User: The target is the WD repeat-containing protein 54 beta-propeller domain-containing protein from Hemiselmis andersenii.

Target sequence: MRAPGECITAVRLRANLCIASTVLGKIFIFNVDSRAIIADIQAHARACAAIAIHPLNLVIASVSEDTHWVVWNLDRVEKQEIEAIASGTVKDKMLCGVSFTGERGKDLHLAAFDSEYIFHLEGDPVPG

Starting nanobody, numbered sequentially: EVQLVESGGGLVQAGGSLRLSCVASGIDSSKHAMAWYRQPPGNERDWVATITRRGTSYADSVKGRFTVSRDNAKNTLYLQMNSLEPEDTATYYCWDYNAQIWGQGTLVTVSS

Backbone model:
């Protein structure tokens, strides 16, 4: 099973969902039990380089080569409803990595291409 | 017939201001995450500003000069652009993350 017509940049698994990002900035969400694509999200205007899944909630973060990150609530994805709940940028950094960190996964750490530093974002992108 | 329609673009001199509007029809976008993107001539589409239920965020190049807001009674998203620079010249697009639709775009040209 593969995403239609696009080069995949990252794949993540949670329960029965496979979540894949692409070089065209899309996120596909695939239900492995039904073998169907249940969401086709245009998340970024440029390549979506990485995805993280929240440790406690059906929430993901996506990052793009254009420095932009977005946090998505997928609680209703089986009903074909998606929600972008927060977004932001890291100045002049091509983002290549993301993870949820901190108490109950409330924070984000972001990695950039050729950077020795991990960028830390506190408390804003995920509700409490 | 769900659509987003941008307006308010035009020619303005550097240092000037414009307010762009994006009217949603066929959906209630008042609780959706919405954004403005722009595509400079000959370049890729870039993120400008986003409004969510949690607040607003801005690209570094526009912070302090641009303000995204919305009027839920009019189902309309706004972008107030102040202190415009020639580098702000682009076609500006409205985006609804939840509905996954683009507007048609409105052209802004900033002359020096």
């Amino acid at each position: 099973m593969r995403a239609p017509g696009e080069c995949i940049t990252a794949v993540r698994l949670r329960a029965n969902l496979c979540i894949a990002s692409t070089v065209l900035g899309k996120i596909f969400i695939f239900n492995v039990d039904s073998r169907a694509i249940i969401a086709d999200i245009q998340a970024h205007a440029r390549a979506c380089a990485a995805i993280a899944i929240h440790p406690l909630n059906l929430v993901i973060a996506s990052v793009s080569e254009d420095t932009h990150w977005v946090v998505w609530n997928l609680d209703r994805v089986e009903k074909q409803e998606i929600e972008a709940i927060a977004s932001g940028t890291v100045k002049d950094k091509m983002l290549c990595g993301v993870s949820f960190t901190g108490e109950r996964g409330k924070d984000l750490h972001l990695a950039a291409f050729d950077s020795e530093y991990i960028f830390h974002l506190e408390g804003d992108p995920v509700p409490g | 017939e769900v659509q987003l329609v941008e307006s308010g673009g035009g020619l303005v001199q550097a240092g000037g201001s414009l307010r762009l509007s994006c009217v949603a029809s066929g959906i209630d976008s008042s609780k959706h995450a919405m954004a403005w993107y722009r595509q400079p001539p000959g370049n890729e589409r870039d993120w400008v500003a986003t409004i969510t239920r949690r607040g607003t965020s801005y690209a570094d190049s526009v912070k302090g000069r641009f303000t995204v807001s919305r009027d839920n009674a009019k189902n309309t998203l706004y972008l107030q652009m102040n202190s415009l620079e020639p580098e702000d010249t682009a076609t500006y697009y409205c985006w609804d993350y939840n509905a996954q639709i683009w507007g048609q775009g409105t052209l802004v040209t900033v002359s020096s």

Advisor: All structures and binding outcomes here are computer predictions, not measurements.

User: What happens with asparagine in place of the binder's Ser57 in CDR2 and histidine in place of Ala99 in CDR3?

Advisor: The starting design has no reliable pose to show what either touches. This variant scores below it and also lacks a clear pose, leaving the drop unexplained.

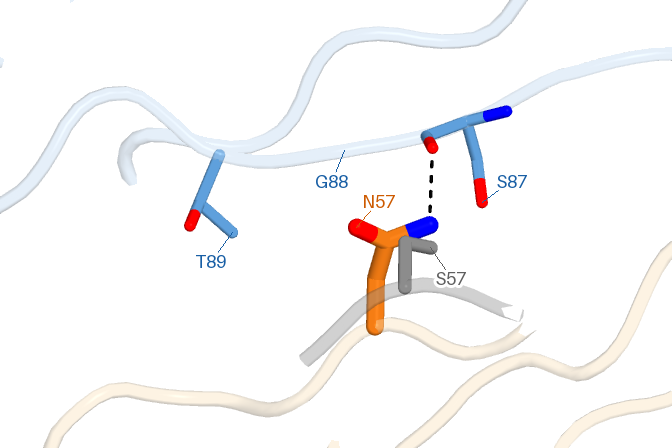
Asparagine in place of Ser57 near target Ser87 and Thr89, with the old side chain gray, the new orange and the target's residues blue. Only one of the repeated predictions is pictured each time, with dashes for its possible hydrogen bonds; the text counts only contacts that most of the models share.

User: And lysine in place of Arg54 in CDR2, with tyrosine in place of Trp95 in CDR3?

Advisor: Again, the old contacts are unknown. The variant is predicted to bind more tightly and becomes the working design. Lys54 rests against target Ile85 and Ala86, while Tyr95 touches target Gln42 and hydrogen-bonds to its backbone. Either swap, or both, could be responsible.

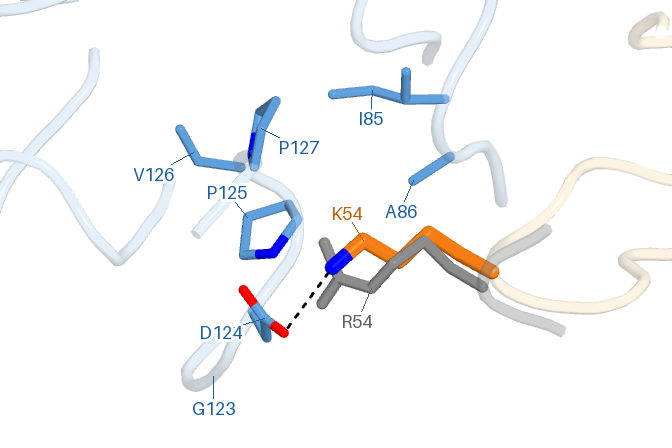
Lysine in place of Arg54, near target Ile85, Ala86 and Asp124.

User: What about threonine in place of Ser57, which now hydrogen-bonds to target Ser87?

Advisor: This scores far above the working design and replaces it. Thr57 bonds to both the side chain and backbone of target Ser87, and nestles against Ser87 and Gly88. Its extra methyl probably adds packing while orienting the hydroxyl.

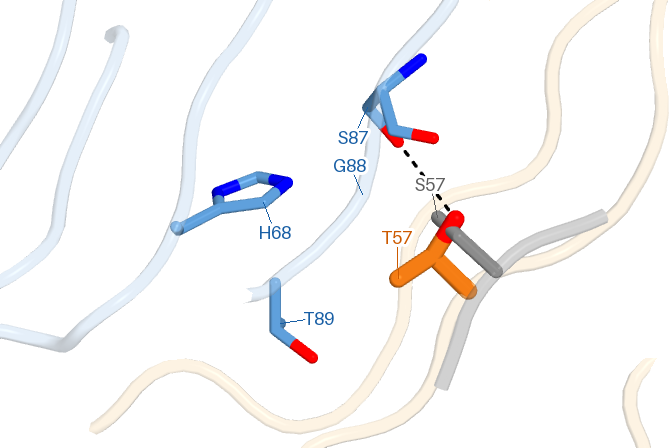
Threonine in place of Ser57, near target Ser87 and Gly88.

User: And aspartate in place of that Thr57, beside target Ser87 and Gly88?

Advisor: Binding is predicted to be much weaker, so threonine stays. No dependable pose emerges, perhaps because a carboxylate cannot donate a hydrogen bond as the hydroxyl does.

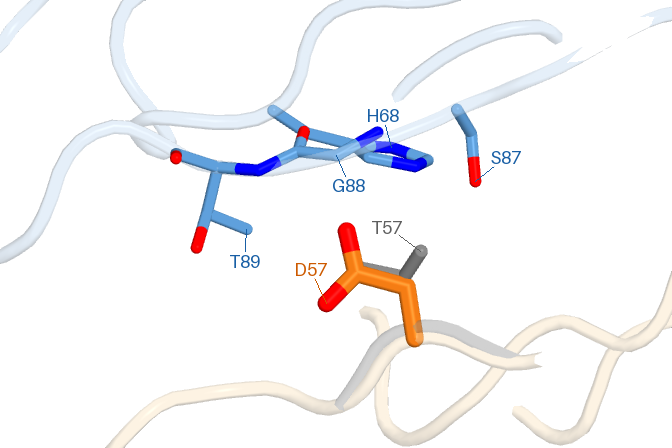
Aspartate in place of Thr57, overlaid on the earlier pose near target Ser87 and Gly88.

User: How does valine fare in place of Tyr97, the CDR3 residue lying against target Trp72 and Ala84?

Advisor: It is far inferior by the score. Valine still meets Trp72 but loses Ala84, suggesting that it is too short to span this hydrophobic patch.

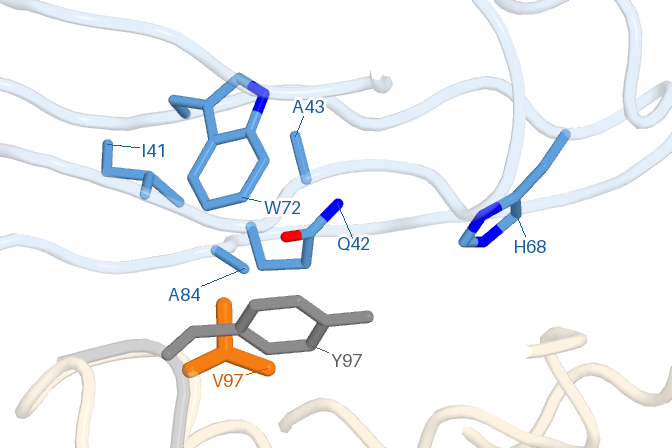
Valine in place of Tyr97, near target Trp72 and Ala84.

User: And threonine in place of Tyr97, on that same patch?

Advisor: This too is expected to be a much weaker binder, and tyrosine remains. Threonine, shaped like valine, likewise reaches only target Trp72. Its hydroxyl apparently cannot make up for the missing ring.

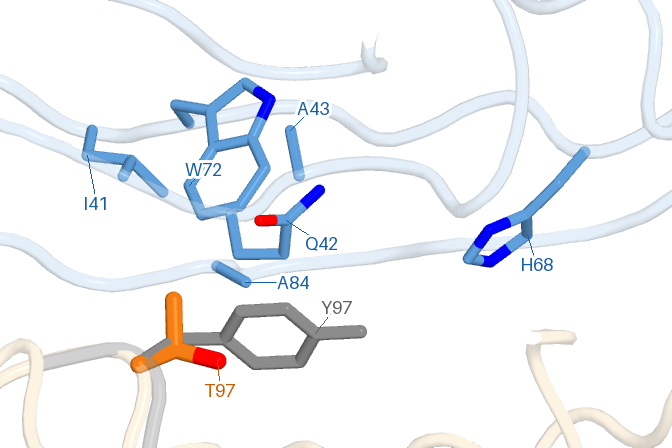
Threonine in place of Tyr97, near target Trp72 and Ala84.

User: What does isoleucine do in place of Thr52 in CDR2?

Advisor: Thr52 lies along target Ala84, Ile85 and Ala86, hydrogen-bonding to the Ile85 backbone. The variant scores far below the working design. Isoleucine keeps the packing but has no hydroxyl, and the bond disappears. Binder residues Lys54, Thr57 and Tyr97 also lose contacts, so the added bulk may disturb the wider fit.

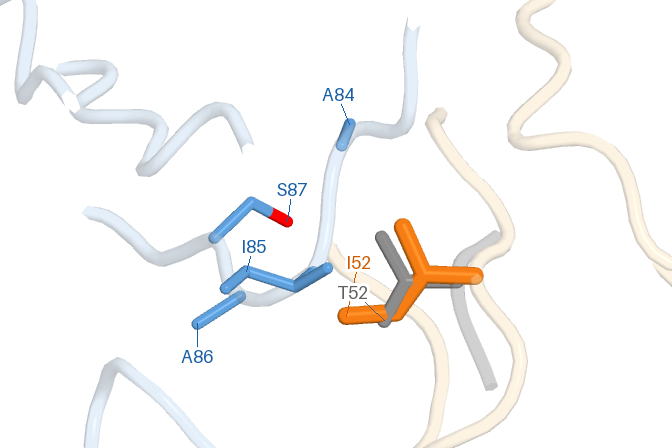
Isoleucine in place of Thr52, near target Ala84 through Ser87.

User: What about asparagine in place of Thr57, with tryptophan in place of Tyr95?

Advisor: The current residues hydrogen-bond to target Ser87 and Gln42, respectively. The variant is predicted to bind far more weakly, and its placement is uncertain. Removing both hydroxyls may be the cause, though the effects cannot be separated.

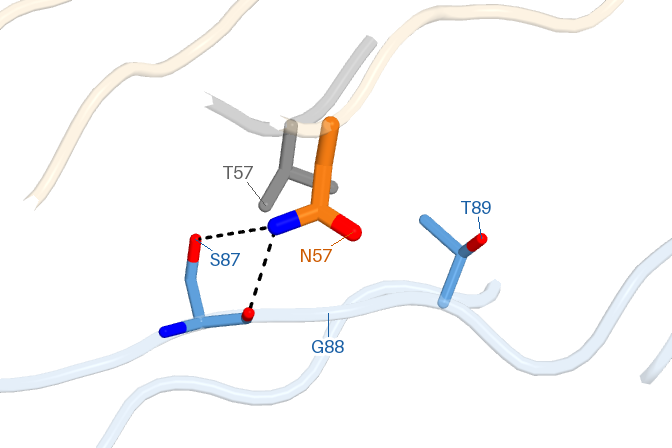
Asparagine in place of Thr57, near target Ser87 and Gly88.

User: And glutamate in place of Arg53, with proline in place of Lys54, both in CDR2?

Advisor: Arg53 forms a salt bridge with target Glu83 and touches Pro127, while Lys54 bonds to the target's Asp124 backbone. By the score, the pair is far inferior, and no clear pose results. Glutamate might repel Glu83, and proline might distort the loop.

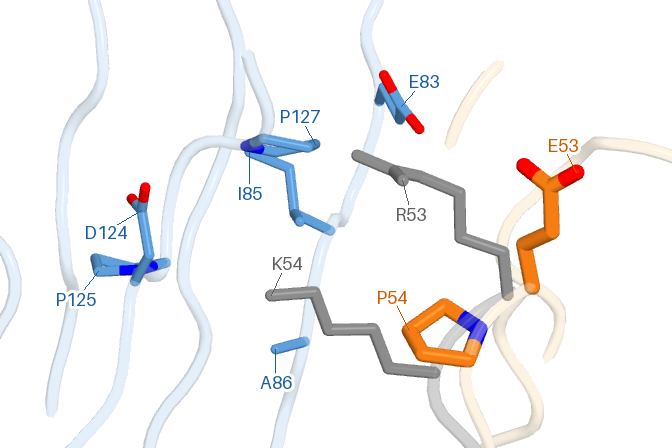
Glutamate and proline in place of Arg53 and Lys54, overlaid on the earlier pose near target Glu83 and Asp124.

User: How about methionine in place of Arg53 and leucine in place of Tyr97?

Advisor: Arg53 meets target Glu83 and Pro127, and Tyr97 covers target Trp72 and Ala84. A much weaker binder is expected. Leucine retains both partners, but methionine makes no lasting contact. Binder Tyr37 loses its bond to the target's Gln42 backbone, although binder Thr50 and Asn98 gain contacts. The lost salt bridge is a plausible cause, but neither swap is isolated.

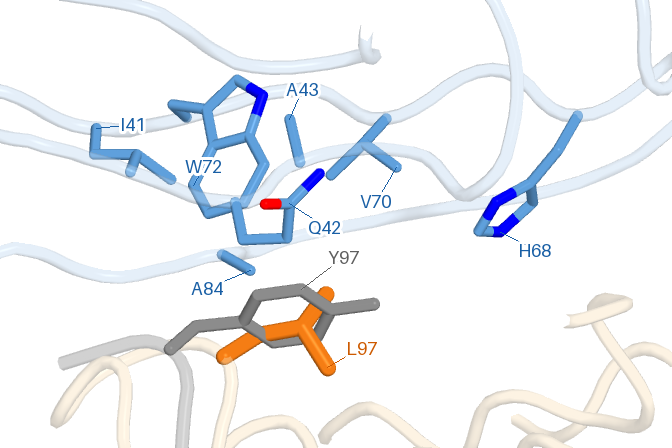
Leucine in place of Tyr97, near target Trp72 and Ala84.

User: And leucine in place of Asn98 in CDR3, which touches target Ile82 and bonds to its backbone?

Advisor: It scores about level with the working design, which keeps asparagine. Leucine leans on target Glu81 instead, so either the bond matters little or the new packing offsets its loss.

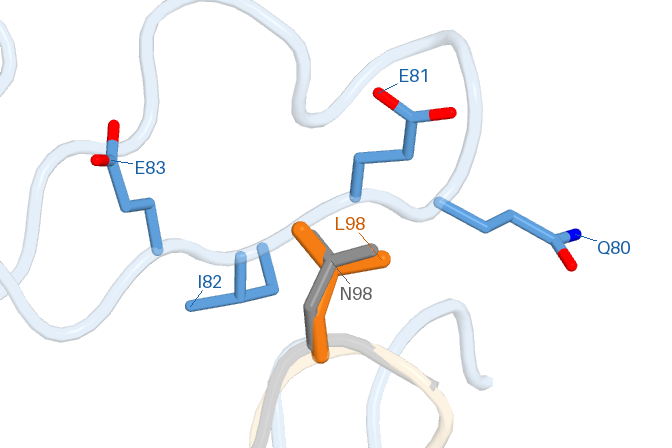
Leucine in place of Asn98, near target Glu81 and Ile82.

User: What about serine in place of Thr50 in CDR2, which only grazes target His68 and Ser87?

Advisor: The variant is predicted to bind much more weakly. Serine gains a hydrogen bond to Ser87, and binder Trp47 gains one to His68. However, binder Tyr37, Asp60 and Gln100 lose their bonds to the target backbone at Gln42, Asp92 and Asp40. Threonine's methyl may help set how the whole nanobody sits.

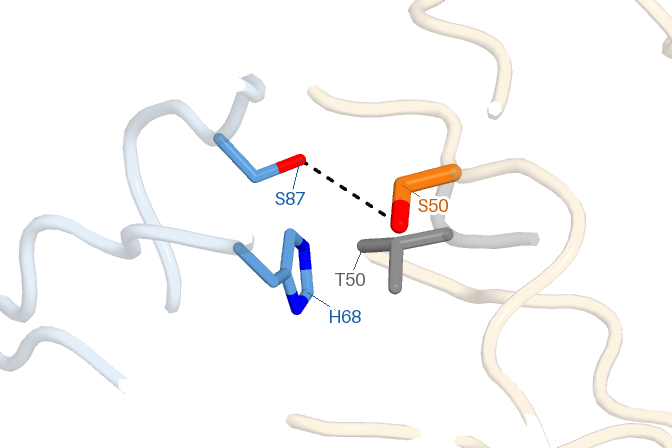
Serine in place of Thr50, near target His68 and Ser87.

User: And arginine in place of Lys54, with aspartate in place of Thr57?

Advisor: Lys54 and Thr57 bond to target Asp124 and Ser87, respectively. This variant scores far below the working design and has no trustworthy pose. Aspartate alone already causes a large drop, so this says little about arginine.

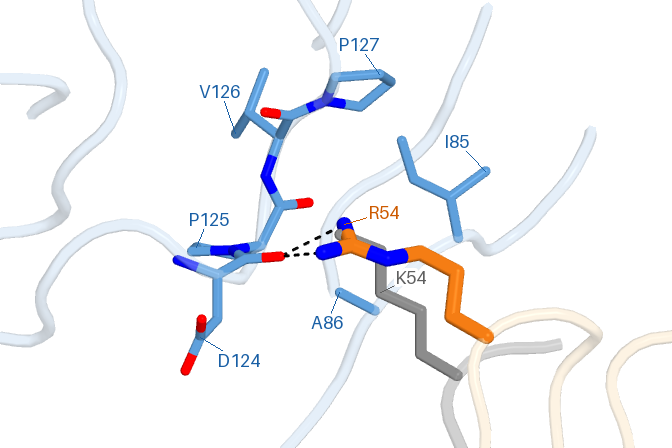
Arginine in place of Lys54, near target Ile85 and Asp124.

User: How does glycine fare in place of Ala33 in CDR1, which sits against target Ala84?

Advisor: It is expected to be a much stronger binder and becomes the working design. Glycine hardly reaches Ala84, but the binder's neighboring His32 now meets target Ile82 and Glu83 and makes a backbone-to-backbone hydrogen bond with Ala84. Removing the methyl probably gives the loop the room or flexibility to settle against that strand.

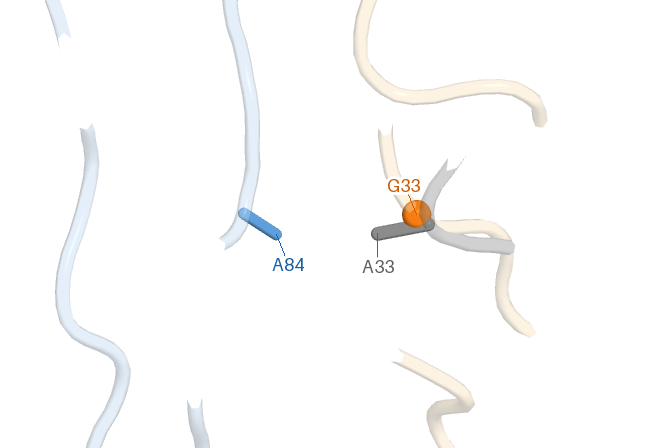
Glycine in place of Ala33, near target Ala84.

User: What about asparagine in place of Thr52, with leucine in place of Gln100 in CDR3?

Advisor: Thr52 bonds to the target's Ile85 backbone. Gln100 lies along target Ala39 through Ile41 and bonds to the Asp40 backbone. The variant is far inferior by the score and cannot be placed reliably. Leucine's side chain cannot hydrogen-bond, and asparagine may have unsuitable geometry, so either could contribute.

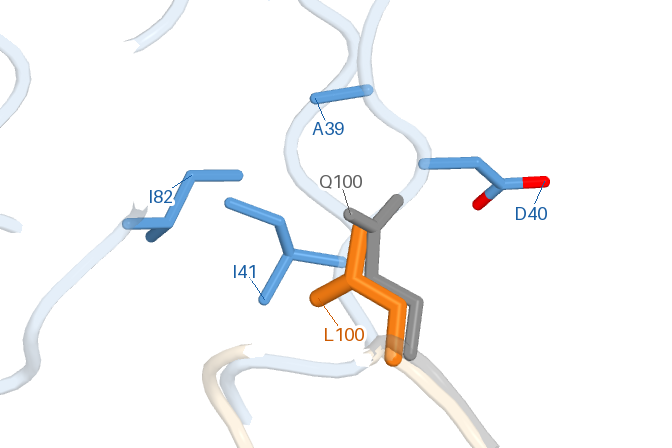
Leucine in place of Gln100, overlaid on the earlier pose near target Ala39 through Ile41.

User: And arginine in place of Tyr95, with aspartate in place of Asn98?

Advisor: These residues bond to the target backbone at Gln42 and Ile82. Predicted binding is far weaker, with no settled pose. Arginine may fit poorly where the ring sits, or aspartate may be repelled by target Glu81 and Glu83.

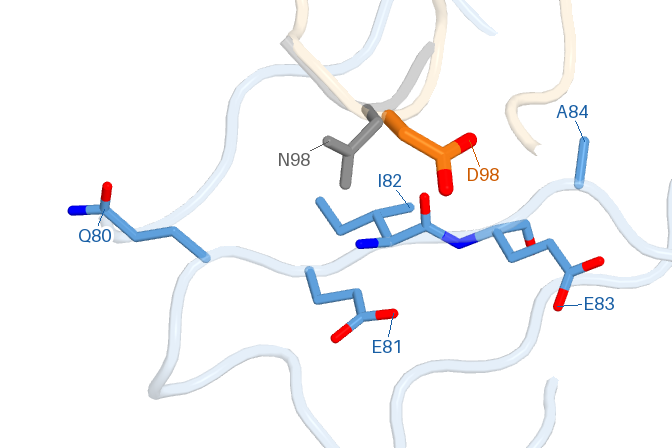
Aspartate in place of Asn98, overlaid on the earlier pose near target Glu81 through Glu83.

User: Which design is best overall?

Advisor: The one carrying Gly33, Lys54, Thr57 and Tyr95. It scores far above the start, and its interface is modelled with confidence.

Its sequence: EVQLVESGGGLVQAGGSLRLSCVASGIDSSKHGMAWYRQPPGNERDWVATITRKGTTYADSVKGRFTVSRDNAKNTLYLQMNSLEPEDTATYYCYDYNAQIWGQGTLVTVSS

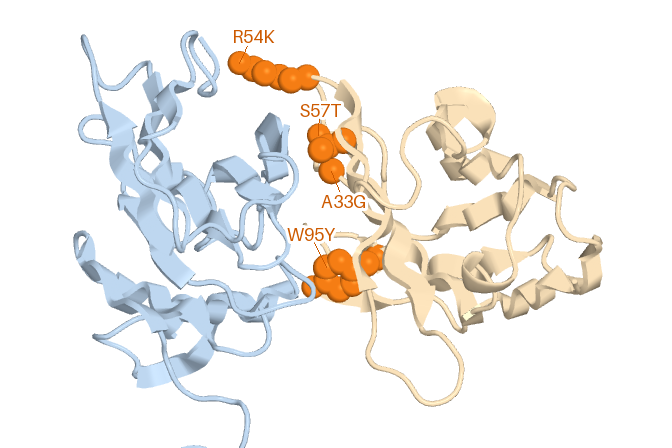
The final complex, with the target pale blue, the binder pale orange and side chains that differ from the start as orange spheres.

User: What does this target want from a binder?

Advisor: The predictions favor hydrogen bonds to the target's backbone, supported by close packing. Along target Ala84 through Gly88, that means threonines at binder positions 50, 52 and 57, plus glycine at 33 so that His32 can approach. Around target Asp40 through Gln42, binder Tyr95, Gln100 and framework Tyr37 supply the bonds.

They also favor a large side chain such as tyrosine at 97, spanning target Trp72 and Ala84, with Arg53 facing target Glu83 and Lys54 reaching the target's Asp124 backbone. Framework Glu44 and Asp46 form salt bridges with target Arg46, though no swap tests them. Position 98 tolerates leucine.

They disfavor small residues at 97, aspartate at 57, isoleucine at 52 and serine at 50. Replacing Arg53, Tyr95 or Gln100 also looks risky, although that evidence comes only from paired swaps.